# Minibinder variants against a HIT domain-containing protein

The target was a HIT domain-containing protein from an Acidimicrobiaceae bacterium.

Target sequence: MDRIWAGWRSAYLSGELNLQDKPLGCVLCTIAGASSETADQDSLAASELLIVHRGASSTVALNLYPYTSGHLLVIPHRHVSELDALVESERSEMFELANAATIALSKSHRAQGFNIGMNLGGAAGAAIKDHIHMHVVPRFVGDANFMTTTADARVLPEALTETLEKVRGAWKSTGCS

Starting binder sequence: QRRRSEAETDQLILEVRFFRVLYNRAKPENREELVEQFADDIEEMLKDASDDDKAKIRRYMREGDFDSLKRLIDELIQ

All structures and changes in binding were predicted by a computational model, and none was measured.

## Charged and flanking positions

The first variant changed binder R to V at position 20 (helix 1) and E to A at position 29 (helix 2). Per the model, it probably bound worse than the starting template. R20 had formed a salt bridge with target E48, while E29 had no stable contact. The variant could not be placed reliably, so loss of that bridge was only a possible cause.

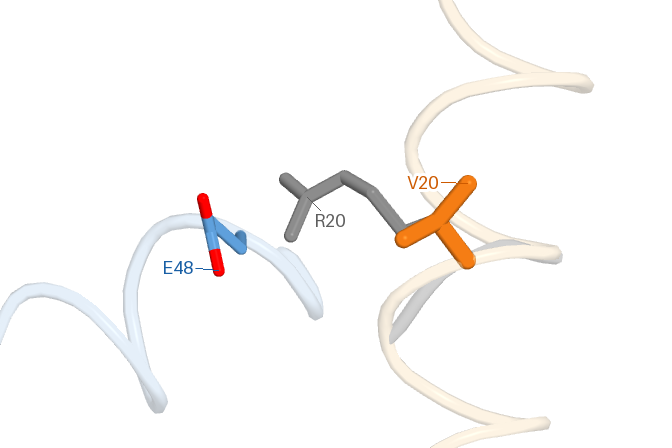
R to V at position 20, overlaid on the earlier pose near target E48, with the old side chain gray, the new one orange and the target blue. These views use one predicted model apiece and draw its polar contacts as dashes; the description keeps to bonds found in a majority of the models.

With M to R at position 45 (helix 2), the predicted interface was likely better than the template's. Methionine had made no lasting contact, and arginine only grazed target Y65 and R154, which hardly explained the gain. This variant became the template.

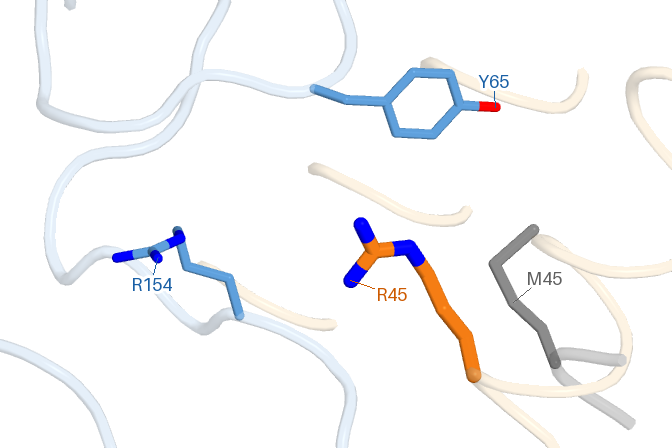
M to R at position 45, with target Y65 and R154.

## Helix 1 near target L160 and L64

For L to T at position 14, the predicted binding verdict was strongly favorable. Threonine kept leucine's packing against target L50 and L160 but gave up T161. Binder D10 now packed against T161 and hydrogen-bonded to its side chain and backbone, suggesting that the smaller residue let it approach. The mutation was carried forward.

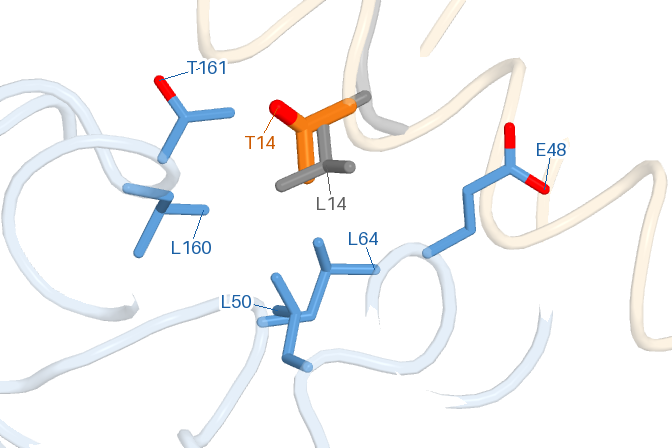
L to T at position 14, with target L50, L160 and T161.

Per the model, Q to K at position 11 probably impaired recognition, and it was dropped. Lysine preserved the hydrogen bond to the target L64 backbone but packed against L64, Y65 and L160 instead of V155. These largely nonpolar surroundings may have suited a neutral amide better than a charge.

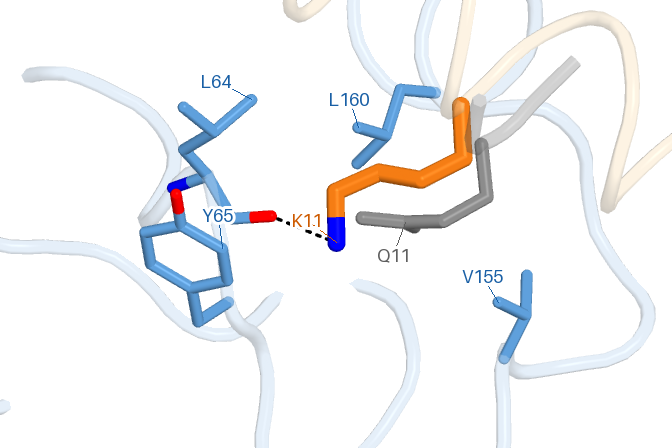
Q to K at position 11, with target L64, Y65, V155 and L160.

## Helix 2 near target Y65 and L24

Combining E to G at position 33 with D to P at position 41 gave a predicted interface likely better than the template's. Neither residue at 33 engaged the target steadily. D41 had packed against and hydrogen-bonded to target Y65, which proline only brushed. The contacts did not account for the gain, and both mutations were retained without separate credit.

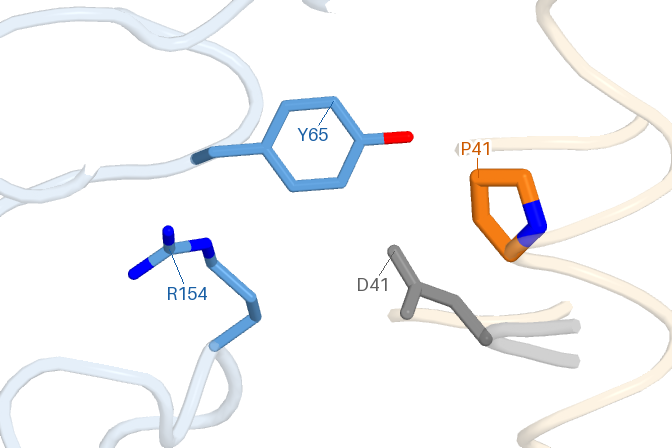
D to P at position 41, with target Y65 and R154.

The predicted verdict on N to D at position 30 was neutral. Asparagine had rested against target G25, and the similarly shaped aspartate touched both L24 and G25. The charge appeared tolerable, but the template kept N30.

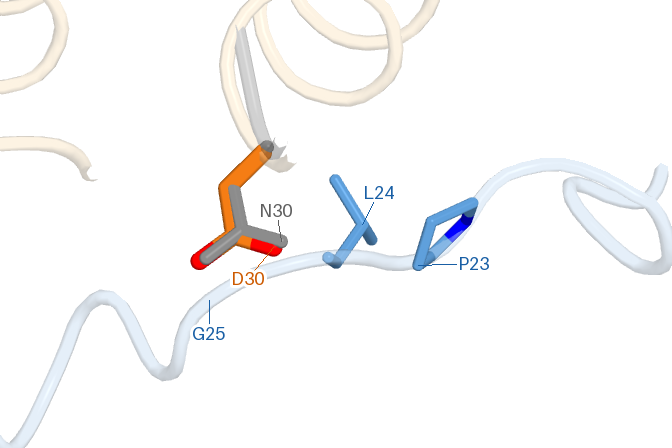
N to D at position 30, with the old binder overlaid on the new pose beside target P23, L24 and G25.

Per the model, L to P at position 34 with P to I at position 41 probably weakened recognition. L34 had no stable contact at this stage, and its replacement skimmed target L17. Isoleucine packed more fully against target Y65 than P41 had. The new proline may have disturbed helix 2, though its effect was not isolated. Neither mutation was kept.

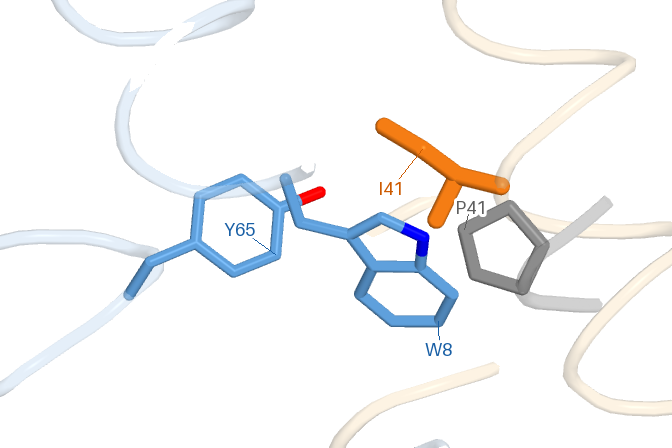
P to I at position 41, with target W8 and Y65.

## The center of the interface and its margins

With F to L at position 18 (helix 1), the predicted interface was likely far worse than the template's. Phenylalanine had spanned target I31, L49, L50 and L64. Leucine reached only L49 and L64, and the binder shifted, suggesting that this hydrophobic patch needed the larger ring. F18 stayed.

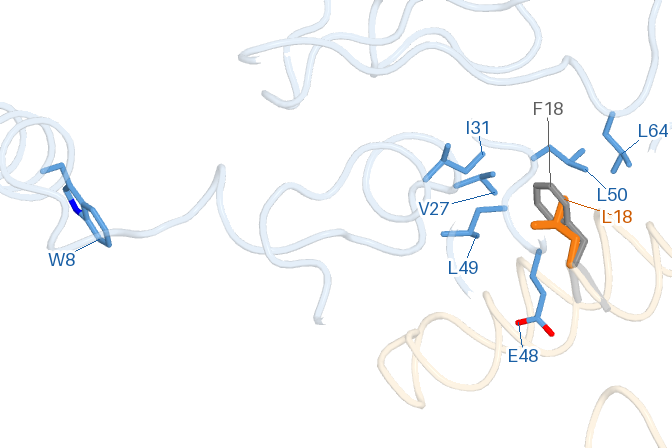
F to L at position 18, with target I31, L49, L50 and L64.

For G to V at position 33 with Q to F at position 37, both in helix 2, the predicted verdict was unfavorable. Valine added packing against target L24, but phenylalanine lost glutamine's contact with target Y12, and the pose moved. The more hydrophobic pair was discarded.

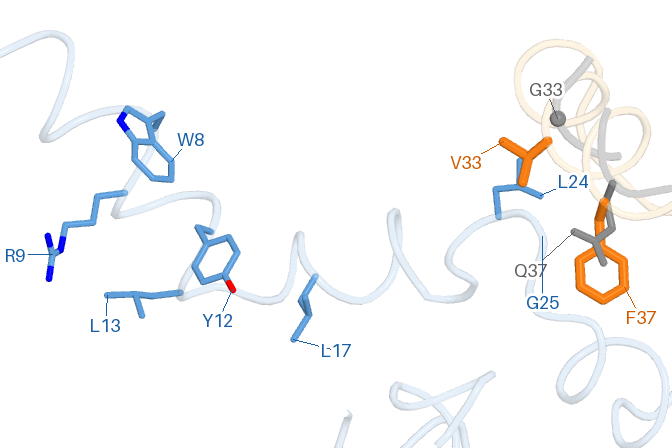
G to V at position 33 and Q to F at position 37, with target Y12 and L24.

Per the model, A to P at position 7 (helix 1) with E to D at position 36 (helix 2) probably enhanced recognition. Proline kept alanine's contact with target P157 and added E158. E36 had lain near the like-charged target E16, whereas the shorter aspartate formed a salt bridge with target K22. Either the added packing or the better charge pairing could have helped, and both mutations entered the template.

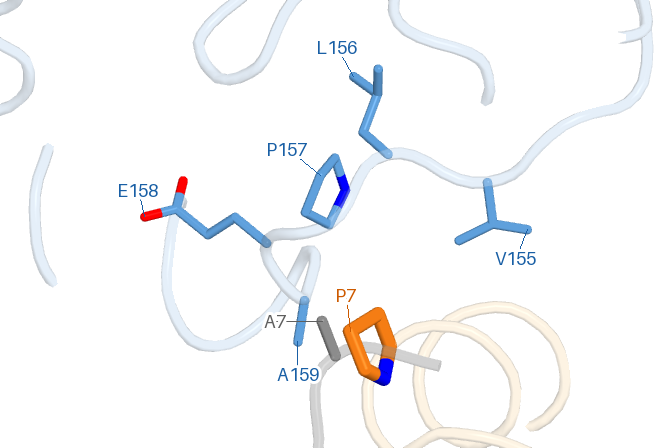
A to P at position 7, with target P157 and E158.

Pairing R to Y at position 17 (helix 1) with N to S at position 30 (helix 2) gave a predicted interface likely far worse than the template's. Tyrosine packed against target E48 as arginine had, but without a complementary charge. N30 had by now covered target P23, L24 and G25, while serine reached only L24. The pose shifted, and binder D36 lost its bridge to target K22. The pair was dropped with the cause unresolved.

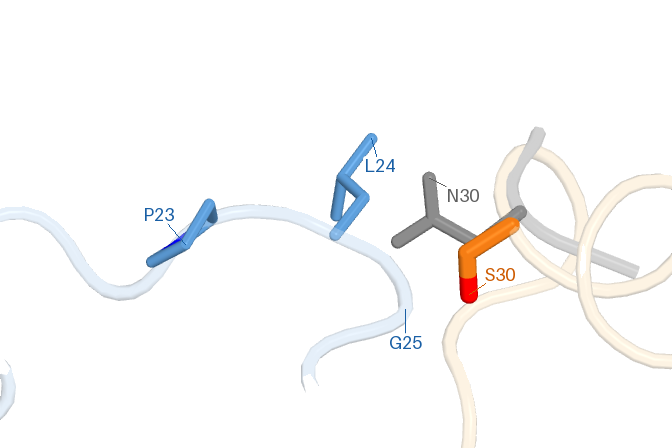
N to S at position 30, with target P23, L24 and G25.

The predicted verdict on F to W at position 38 (helix 2) was strongly unfavorable. Phenylalanine had packed against target W8, whereas tryptophan met L64. Binder T14 also gained L64, but F18 lost target W8 and N30 lost target P23 and G25. The bulkier ring apparently upset neighboring packing, and F38 remained.

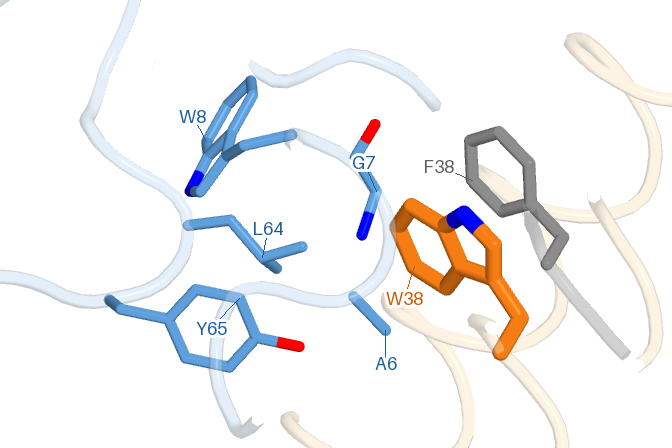
F to W at position 38, with target W8 and L64.

## The binding face of helix 1

Per the model, L to E at position 22 probably impaired recognition severely. Leucine had packed against target V27, T30 and L49. Glutamate instead hydrogen-bonded to T30 and the G25 backbone, and the binder moved, losing contacts at its P7 and D10. Polar bonds seemed a poor substitute for hydrophobic packing here, so L22 was kept.

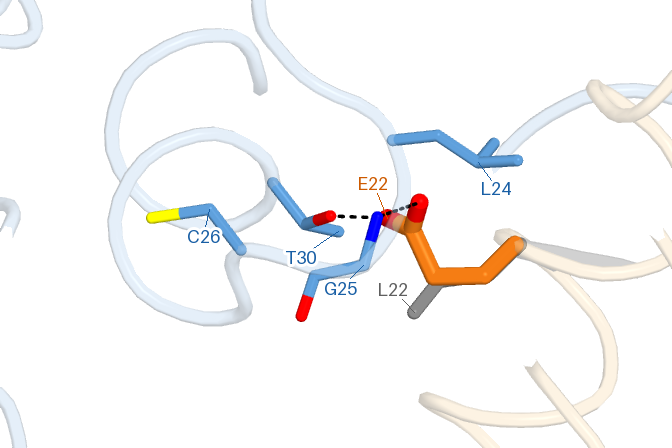
L to E at position 22, with the old binder overlaid on the new pose near target G25 and T30.

With D to Y at position 10 and F to R at position 18, the predicted interface was likely far worse than the template's, and no reliable pose emerged. D10 had hydrogen-bonded to target L160 and T161, and F18's hydrophobic contacts had grown to include target W8 and V27. Losing those bonds or placing a charge on that patch could each have been responsible. Both mutations were rejected.

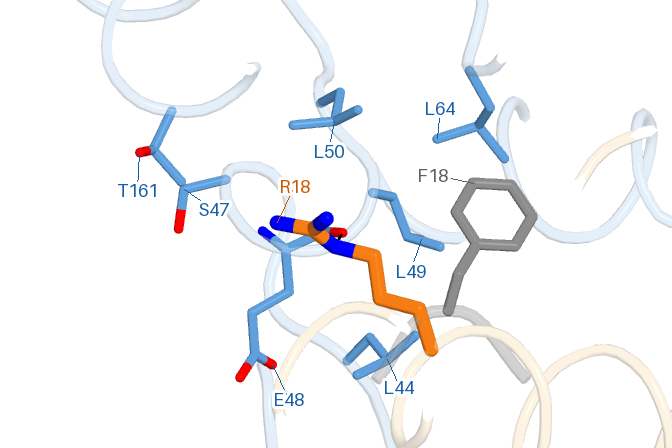
F to R at position 18, with target L49, L50 and L64.

For Q to E at position 11, the predicted verdict was strongly unfavorable. Glutamate formed a salt bridge with target R154 but lost V155 and the hydrogen bond to the L64 backbone, and the pose shifted. Unlike glutamine or lysine, a carboxylate cannot donate a hydrogen bond, which might explain why it fared worst. Q11 stayed.

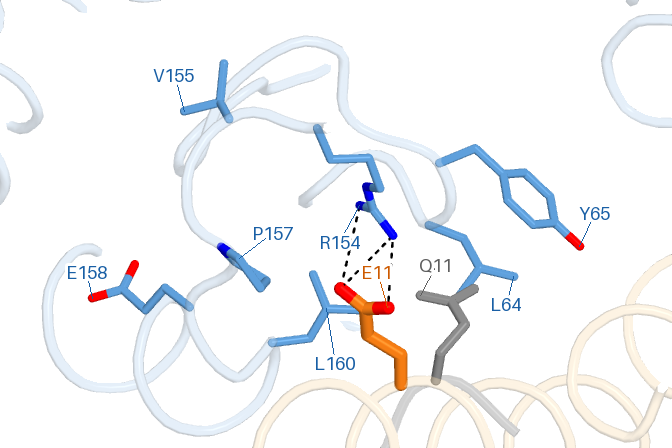
Q to E at position 11, with target L64, R154 and V155.

Per the model, E to K at position 15 with L to D at position 34 (helix 2) probably weakened recognition greatly. Lysine still packed against target L64 and Y65 and added W5, but lost glutamate's hydrogen bond to Y65. Aspartate abandoned target L24, which L34 contacted in this template. The binder shifted and gained contacts elsewhere, but its D10 and Q11 each lost a hydrogen bond to the target backbone. The variant was set aside.

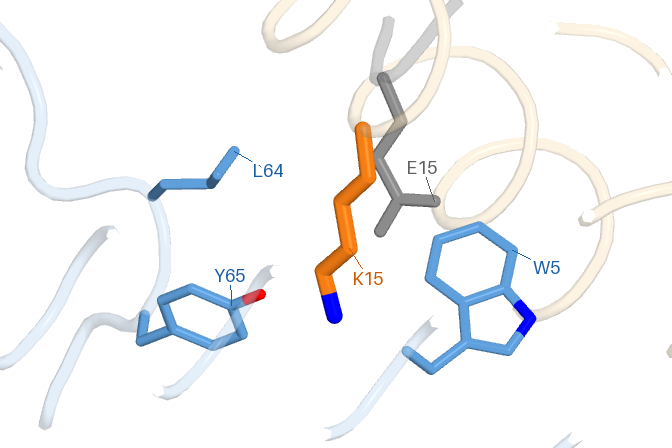
E to K at position 15, with target W5, L64 and Y65.

With E to M at position 8, the predicted interface was likely far worse than the template's. Both residues packed against target V155, so the local contacts did not explain the decline. Binder D10, however, lost its packing and hydrogen bonds with target T161, suggesting an indirect effect. E8 was retained.

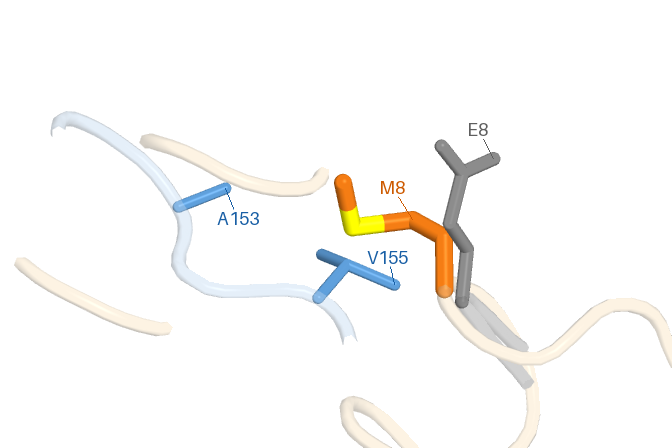
E to M at position 8, with the old binder overlaid on the new pose near target A153 and V155.

## Helix 2 beside the target P23–G25 loop

For L to D at position 34 alone, the predicted verdict was unfavorable. Aspartate lost target L24 and only grazed P23. Binder P41 gained packing on target Y65, but F18 and N30 lost contacts. Leucine seemed the better partner for this nonpolar loop and was kept. The decline was smaller than when combined with E to K at position 15, implying that the lysine had done additional harm.

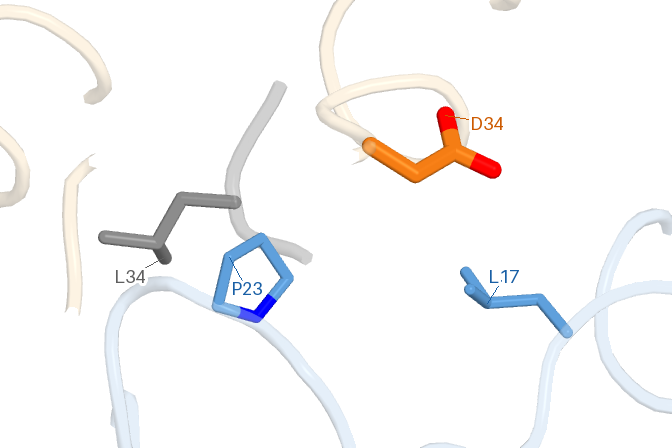
L to D at position 34, with the old binder overlaid on the new pose near target L17 and P23.

## The interface as a whole

The best design carried P7, T14, G33, D36, P41 and R45. Its interface was confidently modelled, and its predicted binding was far better than that of the starting binder.

Final binder sequence: QRRRSEPETDQLITEVRFFRVLYNRAKPENREGLVDQFADPIEERLKDASDDDKAKIRRYMREGDFDSLKRLIDELIQ

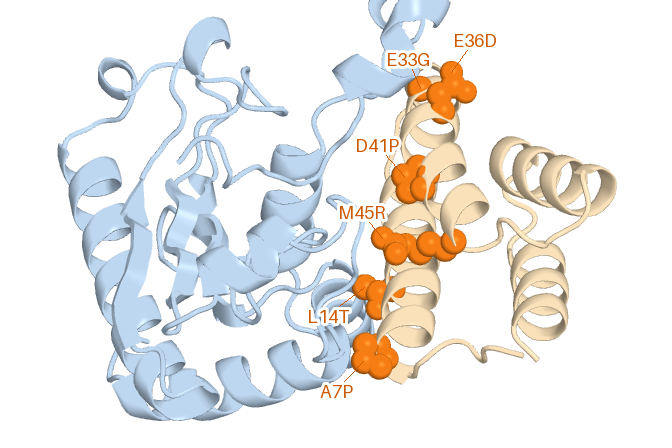
The final complex, with the target pale blue, the binder pale orange and side chains that differ from the start as orange spheres.

The predictions favored a hydrophobic center, with binder F18 on the target patch around I31, L49, L50 and L64, and leucine at 22 against target V27 and L49. On helix 2, they favored F38 against target W8 and L34 against target L24. At position 14, a small threonine outperformed leucine, apparently by letting binder D10 bond to target T161.

Around this center, the favored polar residues were a neutral Q11 bonded to the target L64 backbone, E15 bonded to target Y65, and E8. Binder R20 and D36 paired with target E48 and K22, and P7 met target P157, although none of these was tested alone. Binder R25 bridged to target E37 but was never varied.

The predictions argued against a smaller residue at 18, a bulkier ring at 38, an acid at 22 or 34, and either charge at 11. New contacts generally failed to compensate when a mutation displaced the binder or broke the hydrogen bonds of its D10.